Client: The target is an anti-anti-sigma factor from Oceanospirillaceae: MTKVEQKEEGVIAITGDLLFSSIMAVRKELESRLKNVSGQVVLDLAGVARADSSALALWLNCRRLGERQGFELSLRNIPEGMESIADLVGLDHGLA

The starting nanobody, numbered sequentially along its chain, is: QVQLQESGGGLEQAGDSLRLSCAASGLTSSRYYIGWFRQAPGKEREFVAYISWSRGGTYYTNSVKGRFTISRDNAKNTVYLQMNSLKPEDTAVYYCARTELFGAIGNPNLYDYWGQGTQVTVSS

Here is the predicted structure of the unmutated complex.
Amino acid sequence: MTKVEQKEEGVIAITGDLLFSSIMAVRKELESRLKNVSGQVVLDLAGVARADSSALALWLNCRRLGERQGFELSLRNIPEGMESIADLVGLDHGLA
Amino acid sequence: QVQLQESGGGLEQAGDSLRLSCAASGLTSSRYYIGWFRQAPGKEREFVAYISWSRGGTYYTNSVKGRFTISRDNAKNTVYLQMNSLKPEDTAVYYCARTELFGAIGNPNLYDYWGQGTQVTVSS
Repeated sequence: MTKVEQKEEGVIAITGDLLFSSIMAVRKELESRLKNVSGQVVLDLAGVARADSSALALWLNCRRLGERQGFELSLRNIPEGMESIADLVGLDHGLA
Repeated sequence: QVQLQESGGGLEQAGDSLRLSCAASGLTSSRYYIGWFRQAPGKEREFVAYISWSRGGTYYTNSVKGRFTISRDNAKNTVYLQMNSLKPEDTAVYYCARTELFGAIGNPNLYDYWGQGTQVTVSS
């Protein structure tokens, strides 16, 4: 089961899979923890074993939430497969 | 301990080319990103270019696209910034910086190691 937990100030860790089958539950929990957050937030993905394209959708949704709410989201330990897809579509630079 | 050292700055005329180097030492992870930033007198430090060390993906600020090229040499642990068609507005101190964060982009506050800087001056 995929878990979302506060690791330290400004850092949220995800442990488990980021797949289509689990992503909506992860999104709901993550958005709850990001409520009232401002400034810089790091999402630590060291515990993510597998990720598909839904992980990028999660990333984009959280970035849009940050634009509305006033936080900037970055990823620590992005899974290789997730980064590969992000490179192909140009997402690794925040589309700047 | 991570250390970054820029070199290759100098005085050039508009239209000339210049190559900057950023030598890195103490990098213990293969998952990191190197950015070039620049700061002109009286201005904020601004993003220039970015490279993923492990994957080689690159990104550029709009004002340098087509003129500047960032590249890397894994064997020498060195990142290069090739600056062609230099303009007076490229005059600045150029810094290289490192982050382990995907999505840091042009936000200098997300970079944890910085070089000392190298001066580039472009006269008209």

Consultant: All structures and binding outcomes here are computed predictions, not measurements.

Client: What happens with arginine in place of the nanobody's Leu101?

Consultant: This CDR3 leucine rests on the target's strand residues Val42, Ser74 and Arg76. The mutation brings a large predicted loss, with no reliable pose. Positive charge probably sits badly beside Val42 and Arg76.

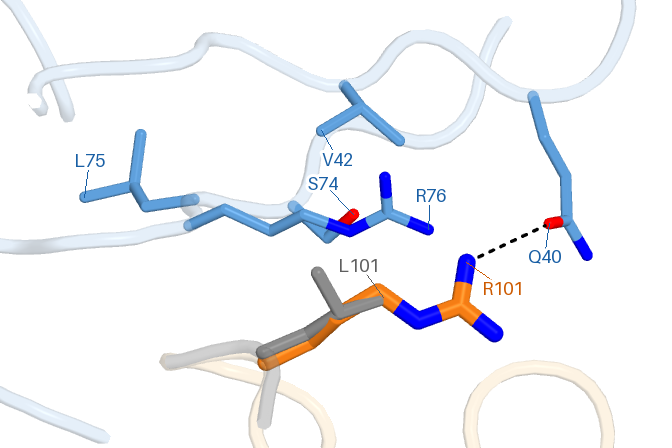
Arginine in place of Leu101 near target Val42, Ser74 and Arg76, with old side chain gray, new orange and target residues blue. Only one of the repeated predictions is pictured each time, with dashes for its possible hydrogen bonds; the text goes by what most predictions agree on, which may be fewer bonds.

Client: And isoleucine in place of Leu101, against those same residues?

Consultant: It ranks far lower, also without a dependable pose. Both side chains are hydrophobic, so isoleucine's branching near the backbone may be the problem.

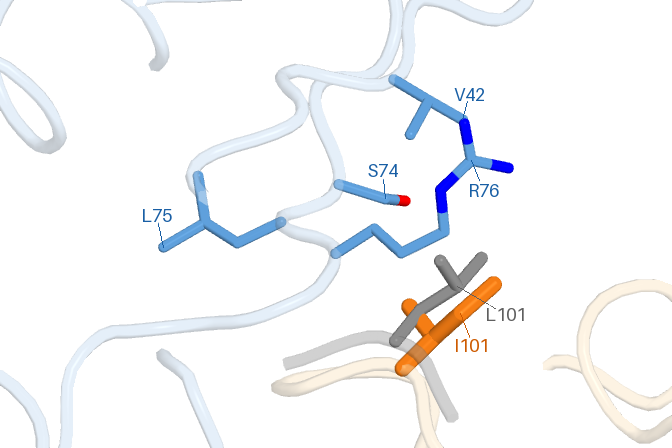
Isoleucine in place of Leu101, near target Val42, Ser74 and Arg76.

Client: What about glycine in place of Arg31 and glutamate in place of Gly103?

Consultant: Arg31, in CDR1, packs against target Ile78, hydrogen-bonds to its backbone and forms a salt bridge with Glu83. Gly103 grazes target Trp59, Leu73 and Ser74. The predicted loss is large, and no convincing pose emerges. Removing arginine's contacts or crowding CDR3 could each be responsible.

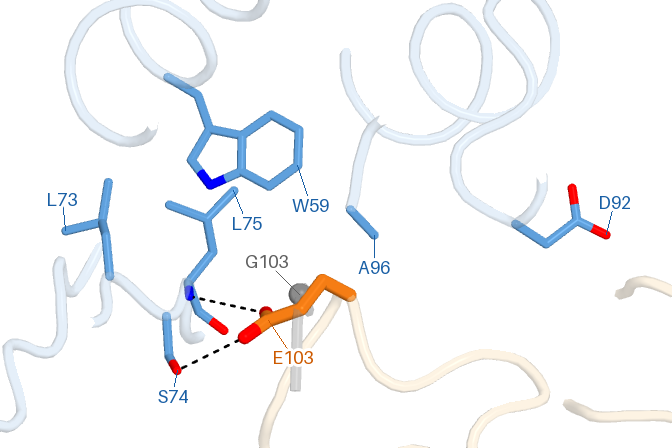
Glutamate in place of Gly103, near target Trp59, Leu73 and Ser74.

Client: How does tryptophan in place of Phe102 fare?

Consultant: This CDR3 phenylalanine lies among target Trp59, Leu75, Ile78, Glu83 and Ala86, pairing its backbone with Leu75. A predicted gain makes the variant the running best. Tryptophan keeps those contacts and adds packing and a hydrogen bond with target His93, while the nanobody's framework Phe47 reaches target Leu95. The larger ring probably fills this mostly hydrophobic pocket better.

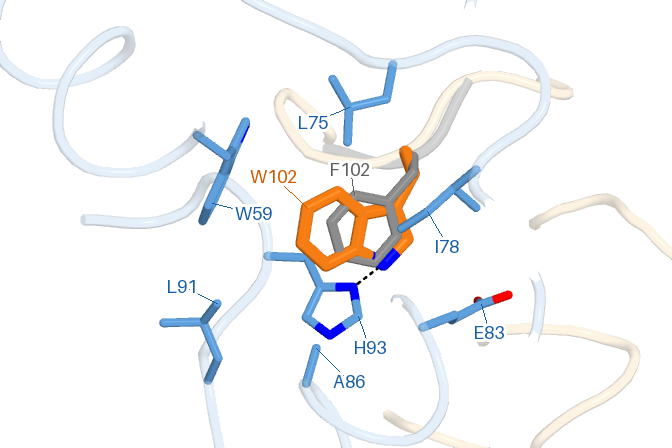
Tryptophan in place of Phe102, among target Trp59, Leu75, Ile78 and His93.

Client: With Trp102 kept, what about tyrosine in place of Ser52?

Consultant: Ser52, in CDR2, only brushes target Glu83. The variant ranks lower. Tyrosine packs on Glu83, but the nanobody's Tyr33 stops doing so, and its Arg55 loses a salt bridge to target Asp87. The ring may crowd its neighbors.

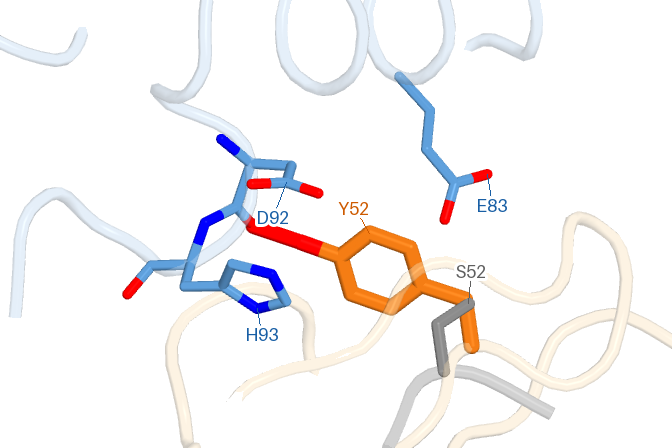
Tyrosine in place of Ser52, near target Glu83 and His93.

Client: And isoleucine in place of both the nanobody's Tyr59 and Trp102?

Consultant: Tyr59, in CDR2, packs on target Asp92 and His93, hydrogen-bonding to the latter, while Trp102 fills the pocket. The pair gives a large predicted loss and no trustworthy pose. Losing either aromatic ring might explain it.

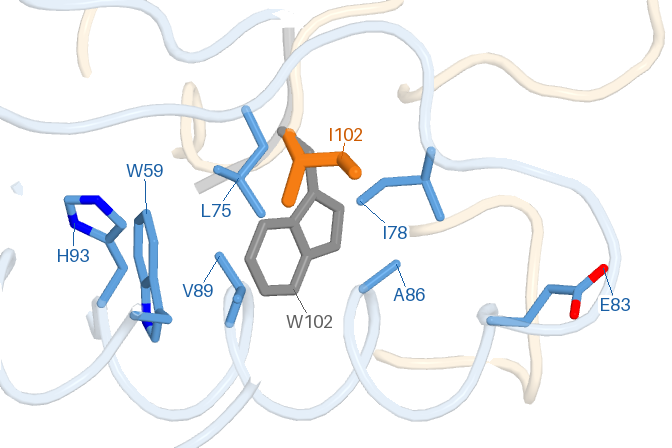
Isoleucine in place of Trp102, near target Trp59, Leu75 and Ile78.

Client: What does asparagine in place of Tyr33 do?

Consultant: This CDR1 tyrosine packs on and hydrogen-bonds to target Glu83. The variant falls far below the running best in predicted binding. Asparagine merely skims target His93, the pose shifts, and the nanobody's Arg55 stops packing on target Glu83 and Ser84. Asparagine seems too short to hold that helix.

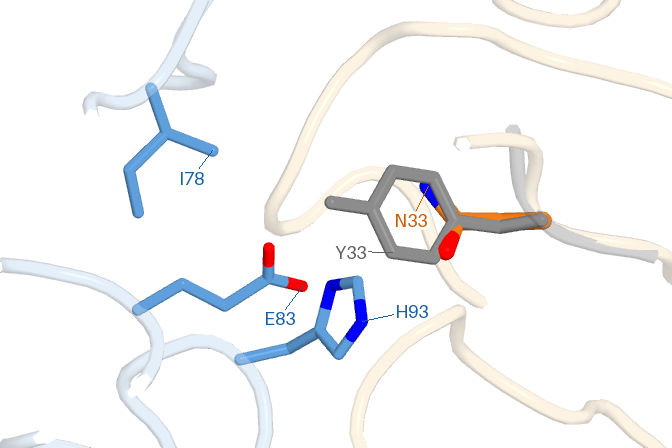
Asparagine in place of Tyr33, near target Glu83 and His93.

Client: What about isoleucine in place of Leu101 together with leucine in place of Gly103?

Consultant: Leu101 lies on target Val42, Ser74 and Arg76, and Gly103 now shares a backbone hydrogen bond with target Gly94. The combination ranks lower. In a shifted pose, Ile101 trades target Val42 for Leu75, and Leu103 packs on target Asp92 and Leu95. Isoleucine's earlier loss makes it a suspect, though Leu103 may contribute.

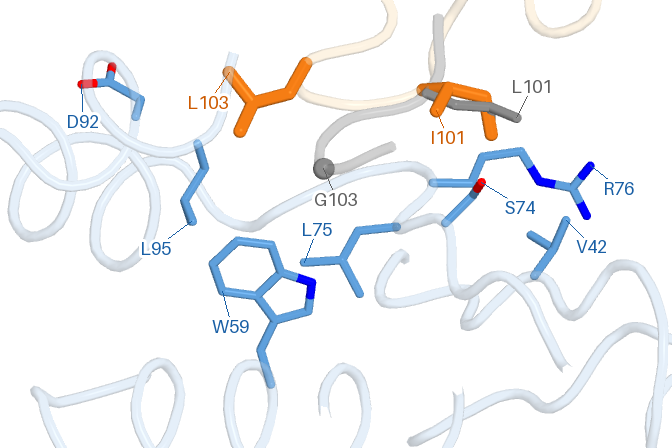
Isoleucine in place of Leu101 and leucine in place of Gly103, near target Val42, Ser74, Asp92 and Leu95.

Client: And tyrosine in place of Ala104?

Consultant: This CDR3 alanine packs only on target Glu72. The mutation yields a predicted gain and joins Trp102 in the running best. Tyrosine spreads over target Trp59, Arg63, Glu72 and Leu73, probably covering surface that alanine cannot reach. Target Asp87 also exchanges its salt bridge with the nanobody's Arg55 for hydrogen bonds with CDR2's Ser52 and Tyr59.

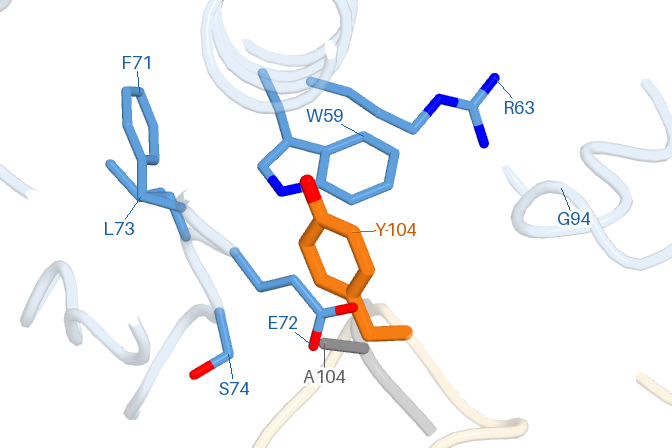
Tyrosine in place of Ala104, near target Trp59, Arg63, Glu72 and Leu73.

Client: Suppose there is leucine in place of Trp102 and glycine in place of Tyr104?

Consultant: Trp102 occupies the pocket, now touching target Leu91 too, and Tyr104 covers the patch around target Trp59 and Leu73. This variant ranks far lower. Leucine keeps the backbone pairing but packs only on target Leu75 and Ile78, and glycine makes no lasting contact. Together they probably bury too little surface.

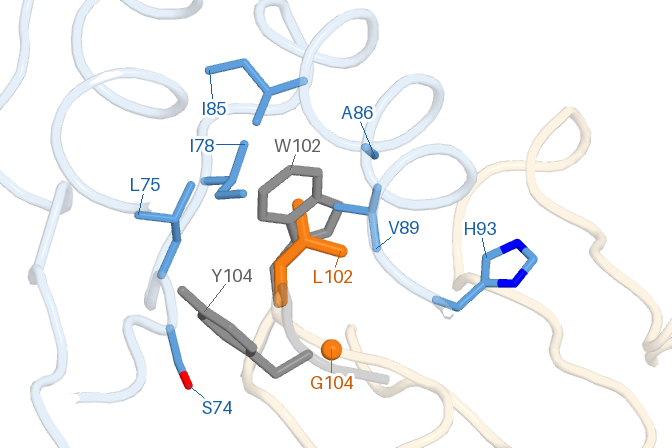
Leucine in place of Trp102 and glycine in place of Tyr104, near target Leu75, Ile78 and His93.

Client: How about arginine in place of Asn107?

Consultant: Asn107, in CDR3, hydrogen-bonds to target Glu72. The ranking is essentially unchanged, so asparagine stays. Arginine packs on Glu72 and forms a salt bridge, but competition from water may cancel the benefit.

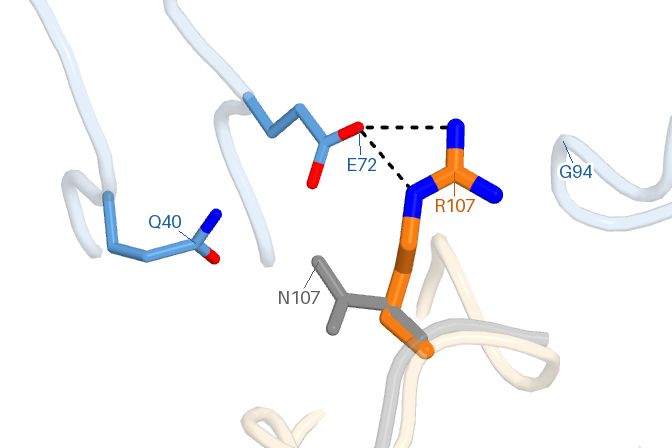
Arginine in place of Asn107, near target Gln40 and Glu72.

Client: What about asparagine in place of Ser52 with threonine in place of Leu110?

Consultant: Ser52 now hydrogen-bonds to target Asp87, while Leu110, in CDR3, hardly touches target Ser74. The pair ranks higher, and both enter the running best. Asn52 hydrogen-bonds to target Glu83, and Thr110 grazes target Gln40. The nanobody's Arg55 regains its salt bridge to target Asp87, though Tyr104 leaves target Arg63. A compact amide plausibly suits the acidic helix, but neither mutation can be credited alone.

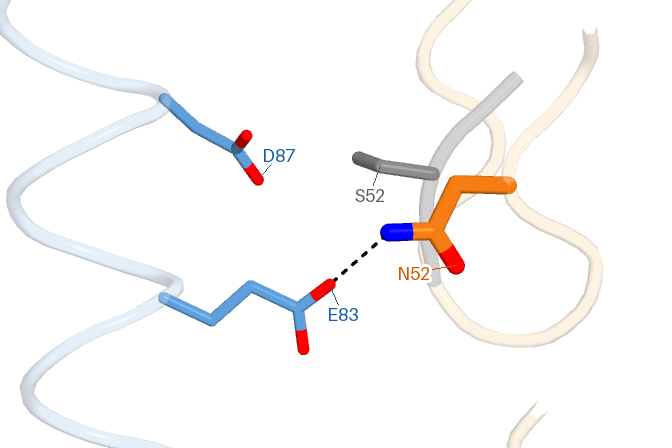
Asparagine in place of Ser52, near target Glu83 and Asp87.

Client: And methionine in place of Tyr50?

Consultant: This CDR2 tyrosine just brushes target His93. Predicted binding holds level, and tyrosine is retained. Methionine touches His93 as lightly, suggesting that little depends on this contact.

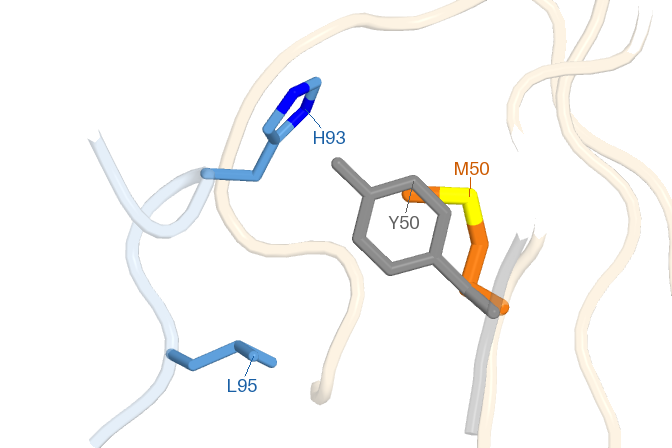
Methionine in place of Tyr50, near target His93 and Leu95.

Client: What does leucine in place of Asn107 do?

Consultant: Asn107 still hydrogen-bonds to target Glu72. The variant ranks about the same and is not kept. Leucine simply packs on Glu72. With neutral polar, charged and hydrophobic residues faring alike, this position appears permissive.

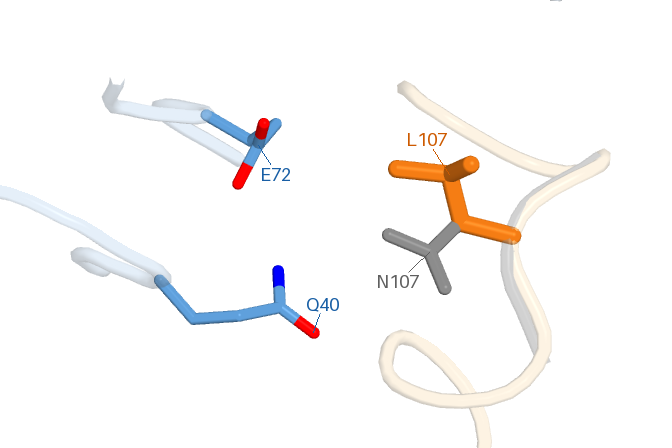
Leucine in place of Asn107, near target Gln40 and Glu72.

Client: And serine in place of Glu100?

Consultant: Glu100, in CDR3, has only marginal contact with target Leu75. There is no real predicted change, so glutamate remains. Serine is equally peripheral, and the charge seems to matter little.

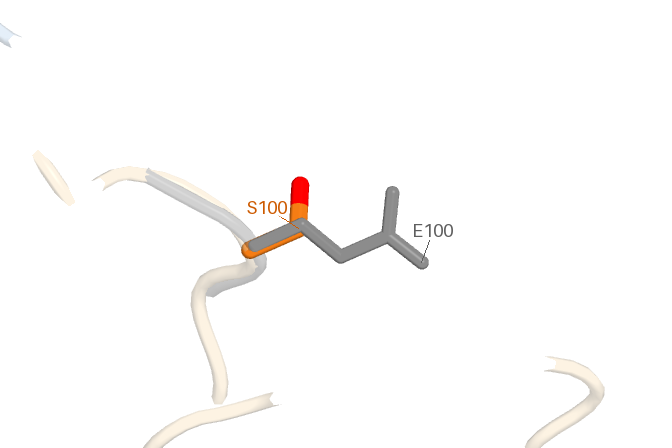
Serine in place of Glu100, with no target residue close enough to draw.

Client: What about phenylalanine in place of Trp102 and lysine in place of Tyr104?

Consultant: Trp102 fills the pocket and hydrogen-bonds to target His93. Tyr104 packs on target Trp59, Glu72 and Leu73, pairing its backbone with His93. A large predicted loss follows. Phenylalanine packs only on target Trp59, Leu75 and Ile78, and lysine makes only glancing contacts. Reversing the pocket gain and putting charge beside hydrophobic residues probably both count.

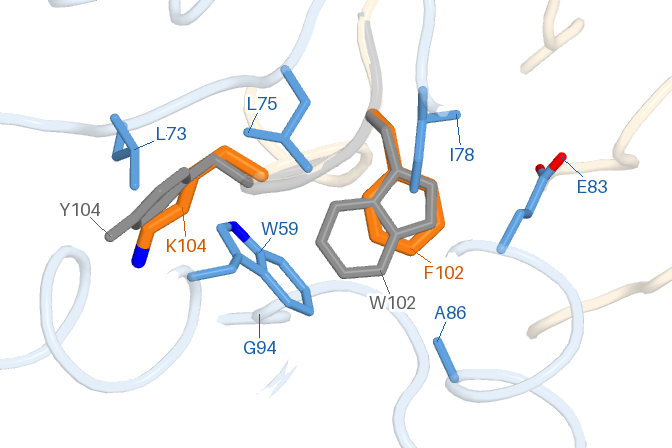
Phenylalanine in place of Trp102 and lysine in place of Tyr104, near target Trp59, Leu73, Leu75 and Ile78.

Client: Which design is best overall?

Consultant: The one carrying Asn52, Trp102, Tyr104 and Thr110. It ranks far higher than the start and has a confidently predicted interface: QVQLQESGGGLEQAGDSLRLSCAASGLTSSRYYIGWFRQAPGKEREFVAYINWSRGGTYYTNSVKGRFTISRDNAKNTVYLQMNSLKPEDTAVYYCARTELWGYIGNPNTYDYWGQGTQVTVSS

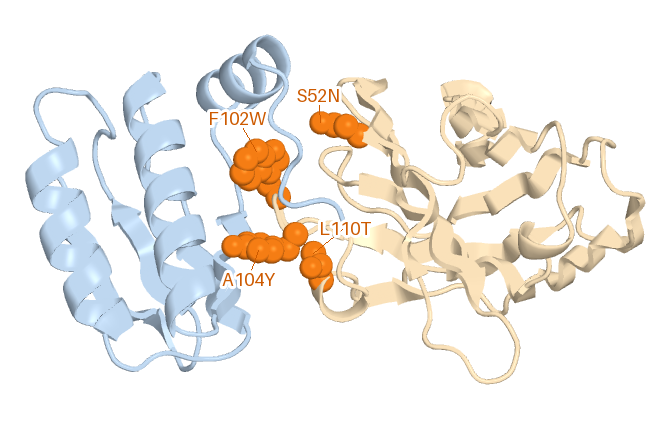
The whole final complex, with target pale blue, nanobody pale orange and side chains that differ from the start as orange spheres.

Client: So what does this target want from a binder?

Consultant: The predictions favor a hydrophobic, aromatic CDR3: leucine at 101 against target Val42, Ser74 and Arg76, tryptophan at 102 in the pocket beside target Leu75, and tyrosine at 104 over target Trp59 and Leu73. The target's acidic helix appears to suit hydrogen-bond donors and positive charge, with nanobody Tyr33 and Asn52 meeting its Glu83, and Arg55 meeting its Asp87. Nanobody Arg31, Gly103 and Tyr59 are prudent to keep, although they change only in double mutants.

The predictions disfavor arginine or isoleucine at 101, asparagine at 33, tyrosine at 52, and paired mutations that strip the large rings from 102 and 104. Positions 50, 100 and 107 tolerate the replacements tried, but gain nothing from them.